# Reading a nanobody interface with the kinase RsbW

A phenylalanine on one helix of the target, the serine/threonine-protein kinase RsbW from Marinovum, lies among several aromatic side chains of the starting nanobody. The rest of the site mixes hydrophobic patches with charged residues.

Target sequence: MEPVAKPRITAHRISLNTRTGGLAVRNLLGEAMVALADWGHPAEARSAVELVLAEALNNVVEHGYGFREGGPLGLEMELTAETLTCTITDHGRPFPDEALPEGRAASLEGPTAELPEGGFGWHLIRQMTSDLHYQRNDGRSKLTLHFSVV

Starting nanobody: DVQLVESGGGLVQPGGSLRLSCAASGFTFSNYVMGWFRQAPGKEREFIGAIYLKVGVTFYAVSVKGRFTISRDNSKNTLYLQMNSLRPEDTAVYYCAARKVFSIRPSGGYDYWGQGTLVTVSS

Folding the sequences together gives this model.
Amino acid sequence: MEPVAKPRITAHRISLNTRTGGLAVRNLLGEAMVALADWGHPAEARSAVELVLAEALNNVVEHGYGFREGGPLGLEMELTAETLTCTITDHGRPFPDEALPEGRAASLEGPTAELPEGGFGWHLIRQMTSDLHYQRNDGRSKLTLHFSVV
Amino acid sequence: DVQLVESGGGLVQPGGSLRLSCAASGFTFSNYVMGWFRQAPGKEREFIGAIYLKVGVTFYAVSVKGRFTISRDNSKNTLYLQMNSLRPEDTAVYYCAARKVFSIRPSGGYDYWGQGTLVTVSS
Repeated sequence: MEPVAKPRITAHRISLNTRTGGLAVRNLLGEAMVALADWGHPAEARSAVELVLAEALNNVVEHGYGFREGGPLGLEMELTAETLTCTITDHGRPFPDEALPEGRAASLEGPTAELPEGGFGWHLIRQMTSDLHYQRNDGRSKLTLHFSVV
Repeated sequence: DVQLVESGGGLVQPGGSLRLSCAASGFTFSNYVMGWFRQAPGKEREFIGAIYLKVGVTFYAVSVKGRFTISRDNSKNTLYLQMNSLRPEDTAVYYCAARKVFSIRPSGGYDYWGQGTLVTVSS
């Protein structure tokens, strides 16, 4: 049996759950940011994670639940030496065709009168993550976001 | 309370440049996105570009990409729009707007708007 080398950073994991409505989703994100800070994640990297998660969570509230209250929403985070993995789970409506939007690159290149005022969130998410995966199973959506730890 | 005041509009010849300012008060930079919009007479309001204030990431509409630049001065709570290579079709009232990144209300859009500043591009 080979001895297992201890990593310099022990894997950190947290599971946060709430229901949509009021400040619940903002509070969940705040708890997540406190956890990242407690784990020693750098402040500048935390700012990027916070923005990406805010846009992803806004998408669930707006598109998944249509701003309805009481929708179950979960955020799991795991920090390793090389990767922060964030997983958002909801029971709202799936994205059309059960696929992620392509982002707003085409909208930013098309006629400007058709651009949504806040519709570039997916472009930000794709720009600031190293990998993005969506699945829909049994009435549950799961969005997995990977951030490289540099 | 959040207030946004645009300035710097005026008359400019085609090919010219103009810099607009948006003085903001009553908010912190955490969780805000600011944008520039314009509205020509008889047209719908048109998105120009936006900036995530905390990290400085910018987005532009295709019609202005490469000609317009958004920047900010965090110490002065001021948003800027540098407009170069202006064309007659850039003639419009220009607005700055702000929204929280994290909205708790079903608005979908920007929560705060300035009064606008007129830019006229004419030979």

That phenylalanine is target Phe120; numbering runs sequentially along each chain and follows no antibody scheme. All structures and changes in binding here come from computation, not measurement. Each mutant of the binder is compared with the parent sequence, meaning the best design up to that point.

## 1. Y52V+F102Y

Q: Binder Tyr52 in CDR2 lies against target Leu51, Glu55, Phe120 and Leu124 and hydrogen-bonds to Glu55. Binder Phe102 in CDR3 touches target Val25, Arg26, Leu29, Ala54, Leu57 and Asn58. What happens with valine and tyrosine, respectively?

A: The mutant ranks far worse, and no reliable binding arrangement emerges. Losing the Tyr52 ring and hydroxyl is a plausible cause, but the two substitutions cannot be separated.

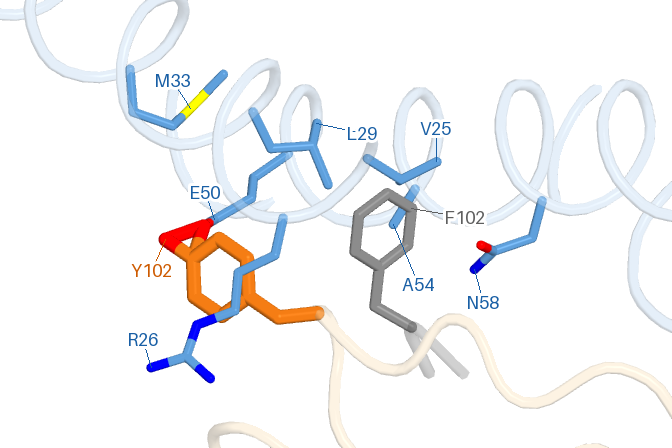
F102Y, with the old side chain in gray, the new one in orange, and target residues including Arg26, Leu29 and Ala54 in blue. In every panel, a dashed line is a polar contact in that particular model; the text goes by what most predictions agree on, which may be fewer bonds.

## 2. K100D

Q: Binder Lys100 in CDR3 sits close to target Arg26, which is also positive. What does aspartate do here?

A: The modelled interaction gets much stronger, and this becomes the parent sequence. Asp100 forms a salt bridge with Arg26, while nearby contacts shift and binder Ile104 meets target Val25 and Asn58. Relief of the charge repulsion probably explains much of the gain.

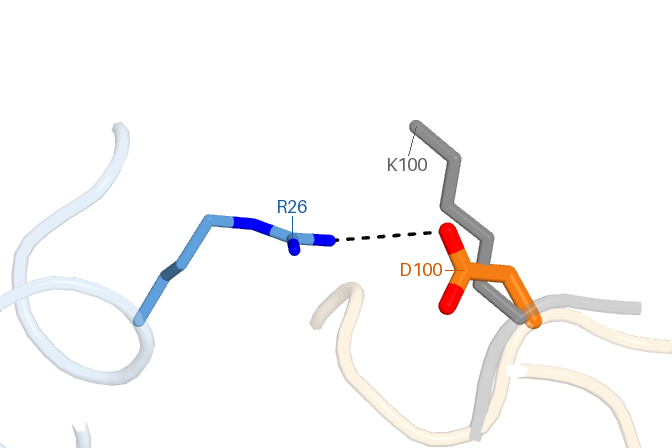
K100D beside target Arg26.

## 3. V55L

Q: Binder Val55 in CDR2 rests on target Leu51 and Met128. How does the longer leucine fare?

A: It ranks about the same and is not kept. Leu55 touches target Ala48 and Leu51, apparently trading one hydrophobic contact for another.

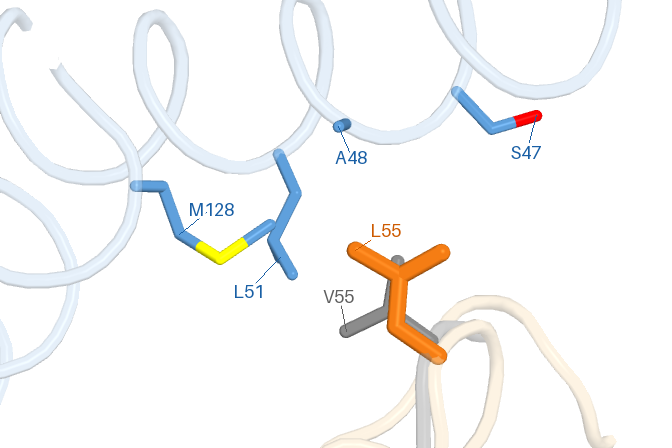
V55L with target Ser47, Ala48, Leu51 and Met128.

## 4. R99K

Q: Binder Arg99 in CDR3 forms a salt bridge with target Glu55. What follows when lysine carries the charge?

A: The substitution is computed to be unfavorable and is dropped. Lys99 only grazes target Glu117, and binder Ser107 loses its contacts with target Glu62 and Glu117. The cost may come from those losses and from leaving Glu55 without a replacement positive partner.

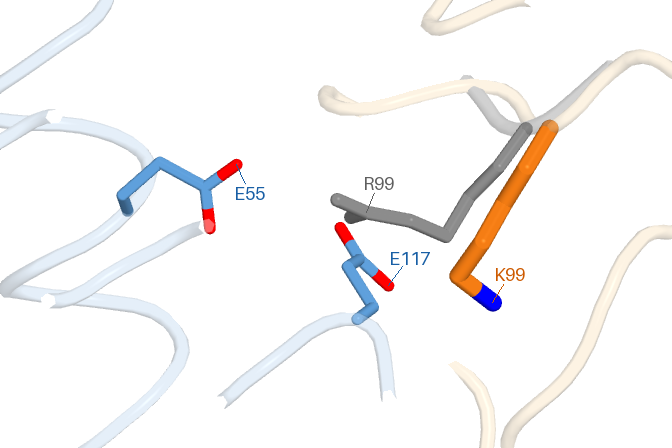
R99K with target Glu55 and Glu117.

## 5. K54R+F102L

Q: Binder Lys54 in CDR2 touches target Ser47 and pairs with Glu50. Binder Phe102 now lies against target Glu50, Leu51 and Ala54, its backbone hydrogen-bonded to Arg26. How do arginine and leucine, respectively, compare?

A: The modelled interface improves, and both substitutions are carried forward. Arg54 keeps the salt bridge, reaches Leu51 and hydrogen-bonds to the side chain and backbone of Ser47, while Leu102 touches only Glu50. Arginine's extra hydrogen-bond donors may be responsible, although neither substitution is tested alone.

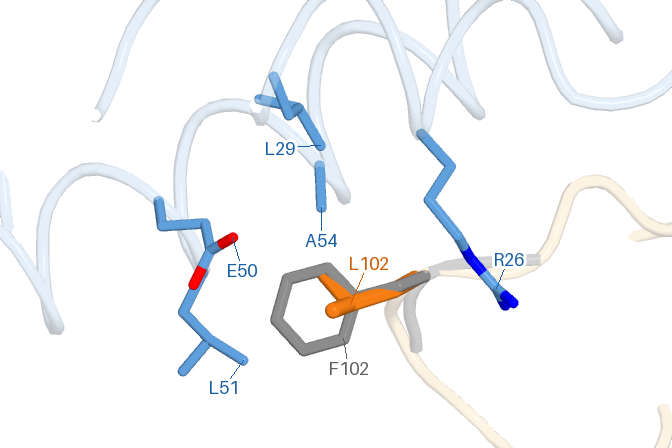
F102L among target Arg26, Leu29, Glu50, Leu51 and Ala54.

## 6. F59R

Q: Binder Phe59 in CDR2 contacts target Ala105, Phe120 and His123. What happens when arginine replaces the ring?

A: The substitution is predicted to stabilize the complex and joins the parent sequence. Arg59 lies along target Leu108, Gly119 and Phe120 and hydrogen-bonds to the Gly119 backbone, while binder Tyr52 gains a hydrogen bond to the backbone of target Gly121. Arginine likely suits this spot because its long stem packs while its tip binds the backbone.

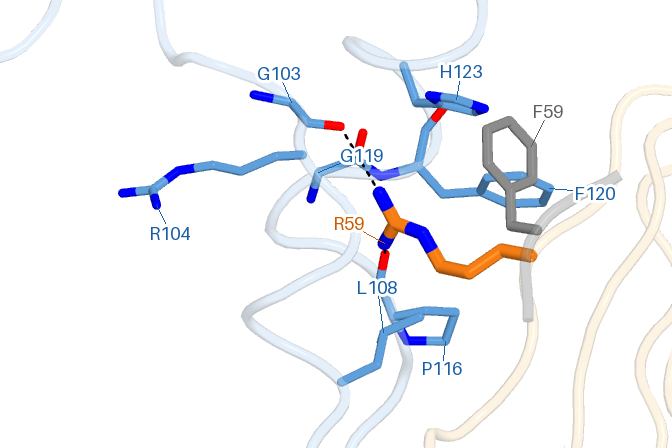
F59R near target Leu108, Gly119, Phe120 and His123.

## 7. P106N

Q: Binder Pro106 in CDR3 leans on target Phe67. What does polar asparagine change?

A: The ranking hardly moves, so proline stays. Asn106 only brushes Phe67, and binder Asp100 loses its salt bridge to target Arg26 as loop contacts rearrange. Neither the proline packing nor that bridge seems essential.

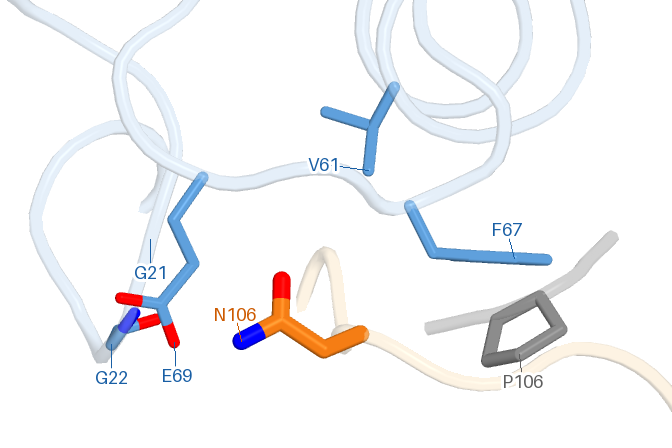
P106N near target Val61 and Phe67, with the old binder laid onto the new pose.

## 8. V55I

Q: Binder Val55 now touches target Ala48, Leu51 and Met128. How does isoleucine compare?

A: The modelled interaction is essentially unchanged, and valine remains. Ile55 contacts target Leu51, Leu124 and Met128, while binder Tyr52 loses its contacts with target Leu51 and Gly121. The gains and losses may cancel.

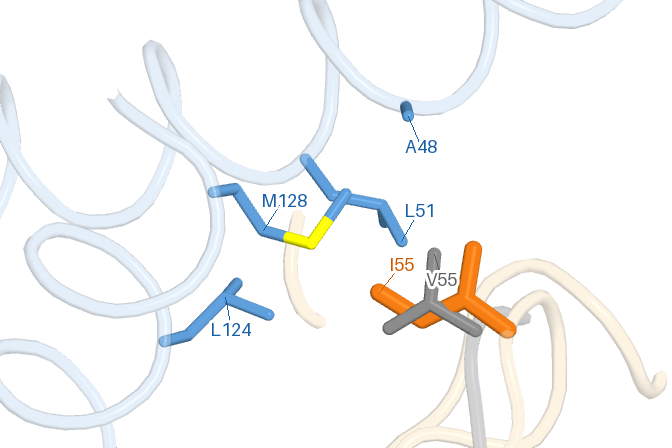
V55I among target Ala48, Leu51, Leu124 and Met128.

## 9. Y52S+I104L

Q: Binder Tyr52 sits against target Leu51, Phe120 and Leu124 and hydrogen-bonds to Glu55 and Gly121. Binder Ile104 in CDR3 touches target Val25, Asn58, Val61 and Phe67. What comes of serine and leucine, respectively?

A: The pair is computed to be highly unfavorable and is discarded. The binder cannot be placed with confidence, so its new contacts are unknown. Serine is probably too small to fill the tyrosine's space, though I104L may contribute.

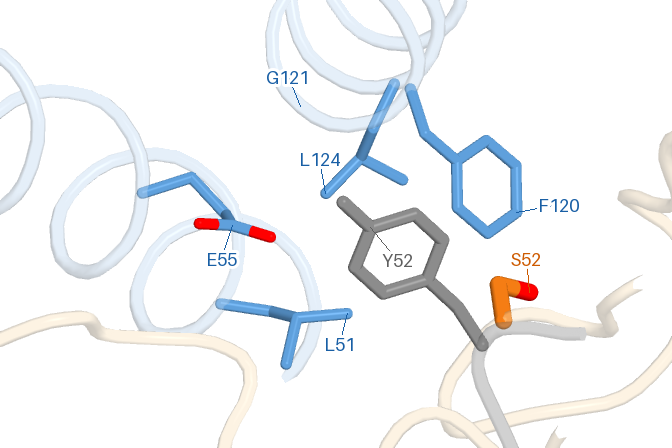
Y52S laid onto the earlier design's pose, near target Leu51, Glu55, Phe120, Gly121 and Leu124.

## 10. P106Y

Q: Binder Pro106 meets the ring of target Phe67. What if it becomes aromatic too?

A: This mutant ranks about level with the parent sequence, which is retained. Tyr106 also rests on Phe67, binder Ile104 changes partners, and binder Asp100 loses its salt bridge. The larger ring appears to bring no net advantage.

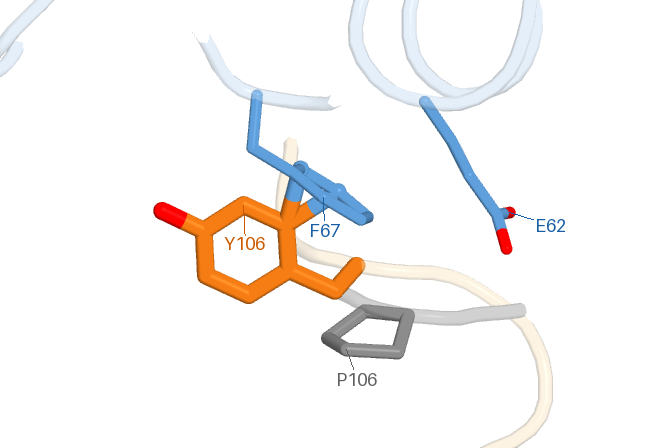
P106Y with target Glu62 and Phe67.

## 11. V101S

Q: Binder Val101 in CDR3 contacts target Leu51 and Glu55. How does a small polar serine do?

A: The substitution is computed to be roughly neutral and is not adopted. Ser101 barely reaches target Leu51, Ala54 and Glu55, but binder Leu102 now touches Leu51, perhaps compensating.

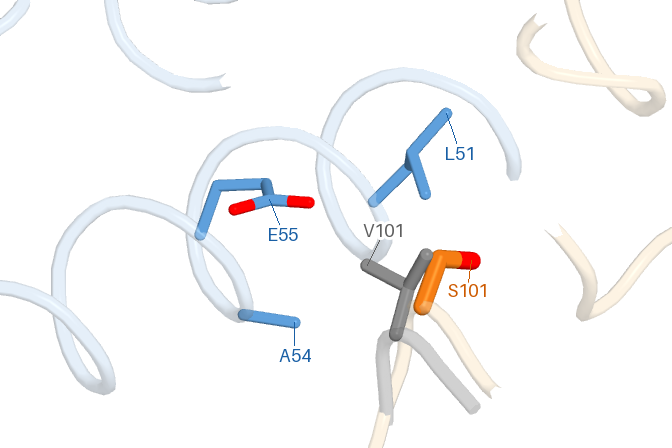
V101S near target Leu51, Ala54 and Glu55.

## 12. Y52M+G108K

Q: Binder Tyr52 combines packing around target Phe120 with hydrogen bonds, while binder Gly108 in CDR3 skims target Leu115 and Glu117. What do methionine and lysine, respectively, bring?

A: The mutant ranks far worse and is set aside, with no trustworthy pose to inspect. Methionine is hydrophobic but lacks tyrosine's flat ring and hydroxyl, which may explain the result. Lys108 could also disturb the binder's loop.

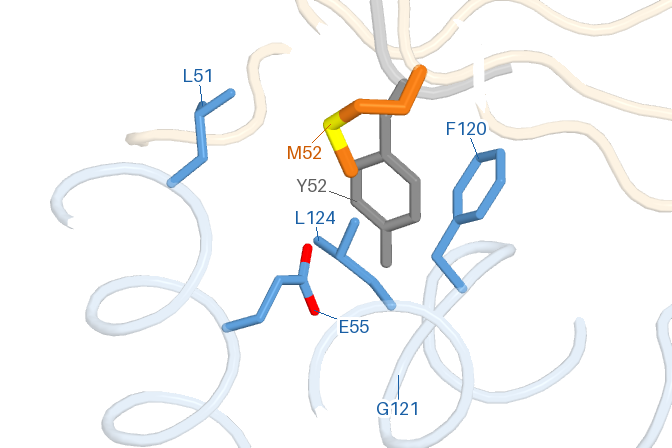
Y52M with target Leu51, Glu55, Phe120, Gly121 and Leu124.

## 13. S107H

Q: Binder Ser107 in CDR3 hydrogen-bonds to target Glu62 through both side chain and backbone. What is the effect of histidine?

A: Predicted binding stays about the same, and serine is kept. His107 hydrogen-bonds to target Asn58 instead, binder Ile104 shifts its packing, and binder Asp100 loses its salt bridge. The loop seems able to exchange polar partners.

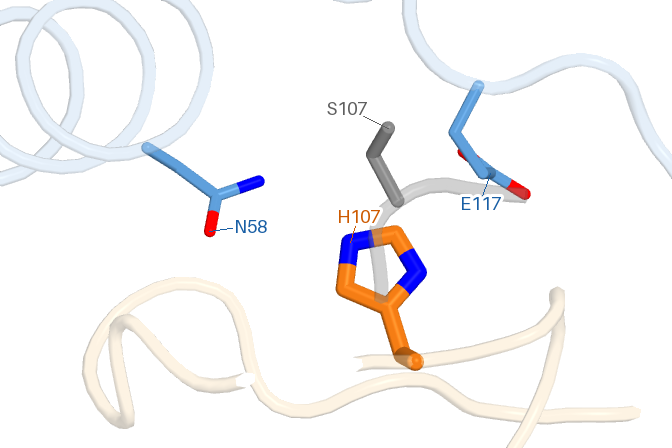
S107H near target Asn58 and Glu117, with the old binder laid onto the new pose.

## 14. G109E

Q: Binder Gly109 in CDR3 has no lasting contact with the target. What does glutamate do there?

A: The modelled interface neither improves nor deteriorates appreciably, so glycine stays. Glu109 finds no steady partner either, which probably explains why.

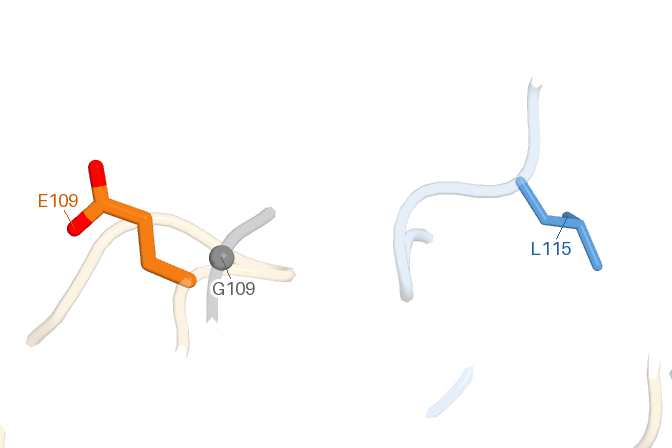
G109E with target Leu115.

## 15. V55F

Q: Binder Val55 faces the hydrophobic target residues Ala48, Leu51 and Met128. How does phenylalanine fare?

A: The modelled interface deteriorates sharply, and the mutant is dropped. Phe55 keeps those partners and adds target Glu44 and Ser47, but binder Arg54 loses its salt bridge to target Glu50 and its hydrogen bond to the Ser47 backbone. Since leucine and isoleucine are tolerated, the bulkier ring likely crowds its neighbor out of position.

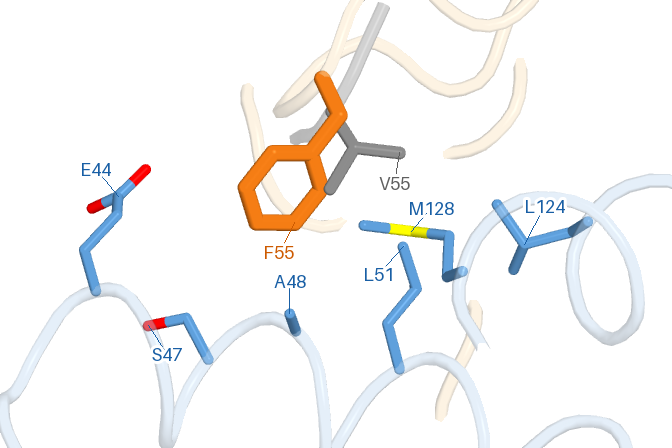
V55F among target Glu44, Ser47, Ala48, Leu51 and Met128.

## 16. R59Y+R99K

Q: Binder Arg59 touches target Leu108 and Phe120 and hydrogen-bonds to Gly119, while binder Arg99 pairs with target Glu55. What happens with tyrosine and lysine, respectively?

A: Together they are predicted to destabilize the complex greatly, and neither is kept. Tyr59 touches target Leu115 and Phe120 without the backbone bond, and Lys99 has no steady partner. Binder Tyr52, Asp100 and Ile104 also lose contacts. R99K ranks worse alone in mutant 4, so it probably shares the blame.

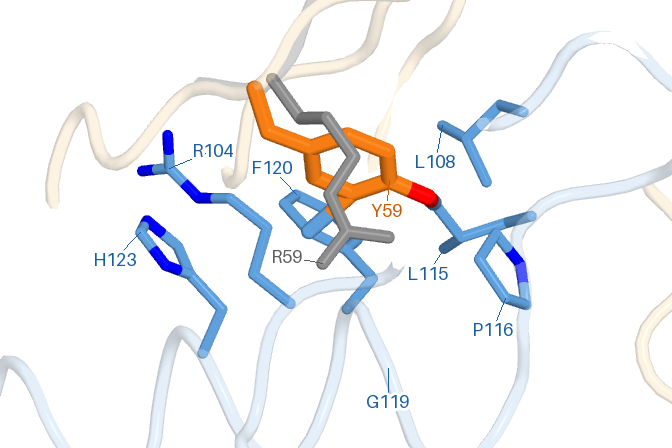
R59Y near target Leu108, Leu115, Gly119 and Phe120.

## 17. R99S

Q: Binder Arg99 supplies a positive partner for target Glu55. What follows when it becomes serine?

A: The mutant ranks about the same, and the parent sequence stands. Ser99 makes no lasting contact, but binder Arg105 takes over the salt bridge to Glu55. That handover, not seen with lysine, may explain why serine is tolerated.

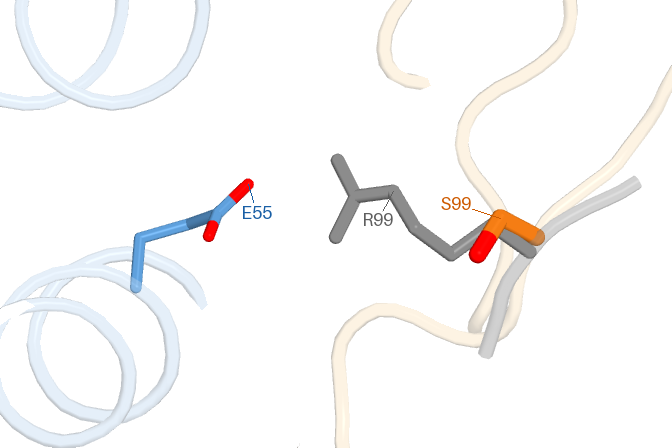
R99S with target Glu55.

## What this target wants from a binder

The best-ranked design is mutant 6, which carries K54R+F59R+K100D+F102L. It ranks far better than the start, and its interface is predicted with confidence.

Final sequence: DVQLVESGGGLVQPGGSLRLSCAASGFTFSNYVMGWFRQAPGKEREFIGAIYLRVGVTRYAVSVKGRFTISRDNSKNTLYLQMNSLRPEDTAVYYCAARDVLSIRPSGGYDYWGQGTLVTVSS

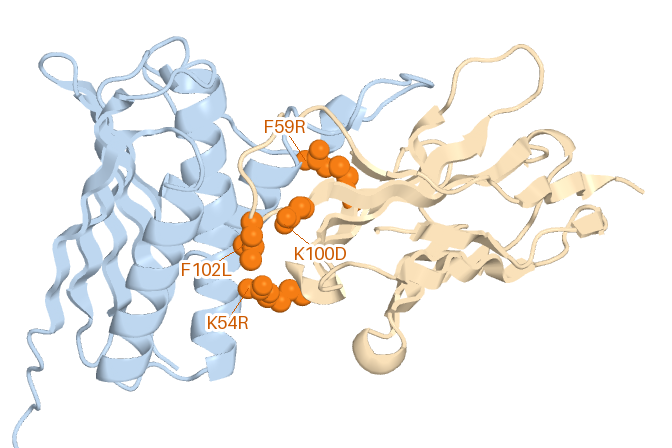
The final complex, with the target in pale blue, the binder in pale orange and the side chains that differ from the start as orange spheres.

In CDR2, the predictions favor tyrosine at position 52, packed against target Leu51, Phe120 and Leu124 and hydrogen-bonded to Glu55. Every mutant lacking it ranks far worse, although each carries a second substitution. They also favor arginine at 59, reaching the backbone of target Gly119, and a modest aliphatic side chain at 55. Arginine at 54, facing target Ser47 and Glu50, is supported together with leucine at 102.

In CDR3, the predictions favor aspartate at 100 beside target Arg26, and an arginine within reach of target Glu55, whether from binder position 99 or 105. Positions 101, 106, 107 and 109 tolerate the substitutions tried without clear gain.

The predictions argue against a positive charge at binder position 100, lysine at 99, a bulky ring at 55 and, with less certainty, giving up the tyrosine at 52.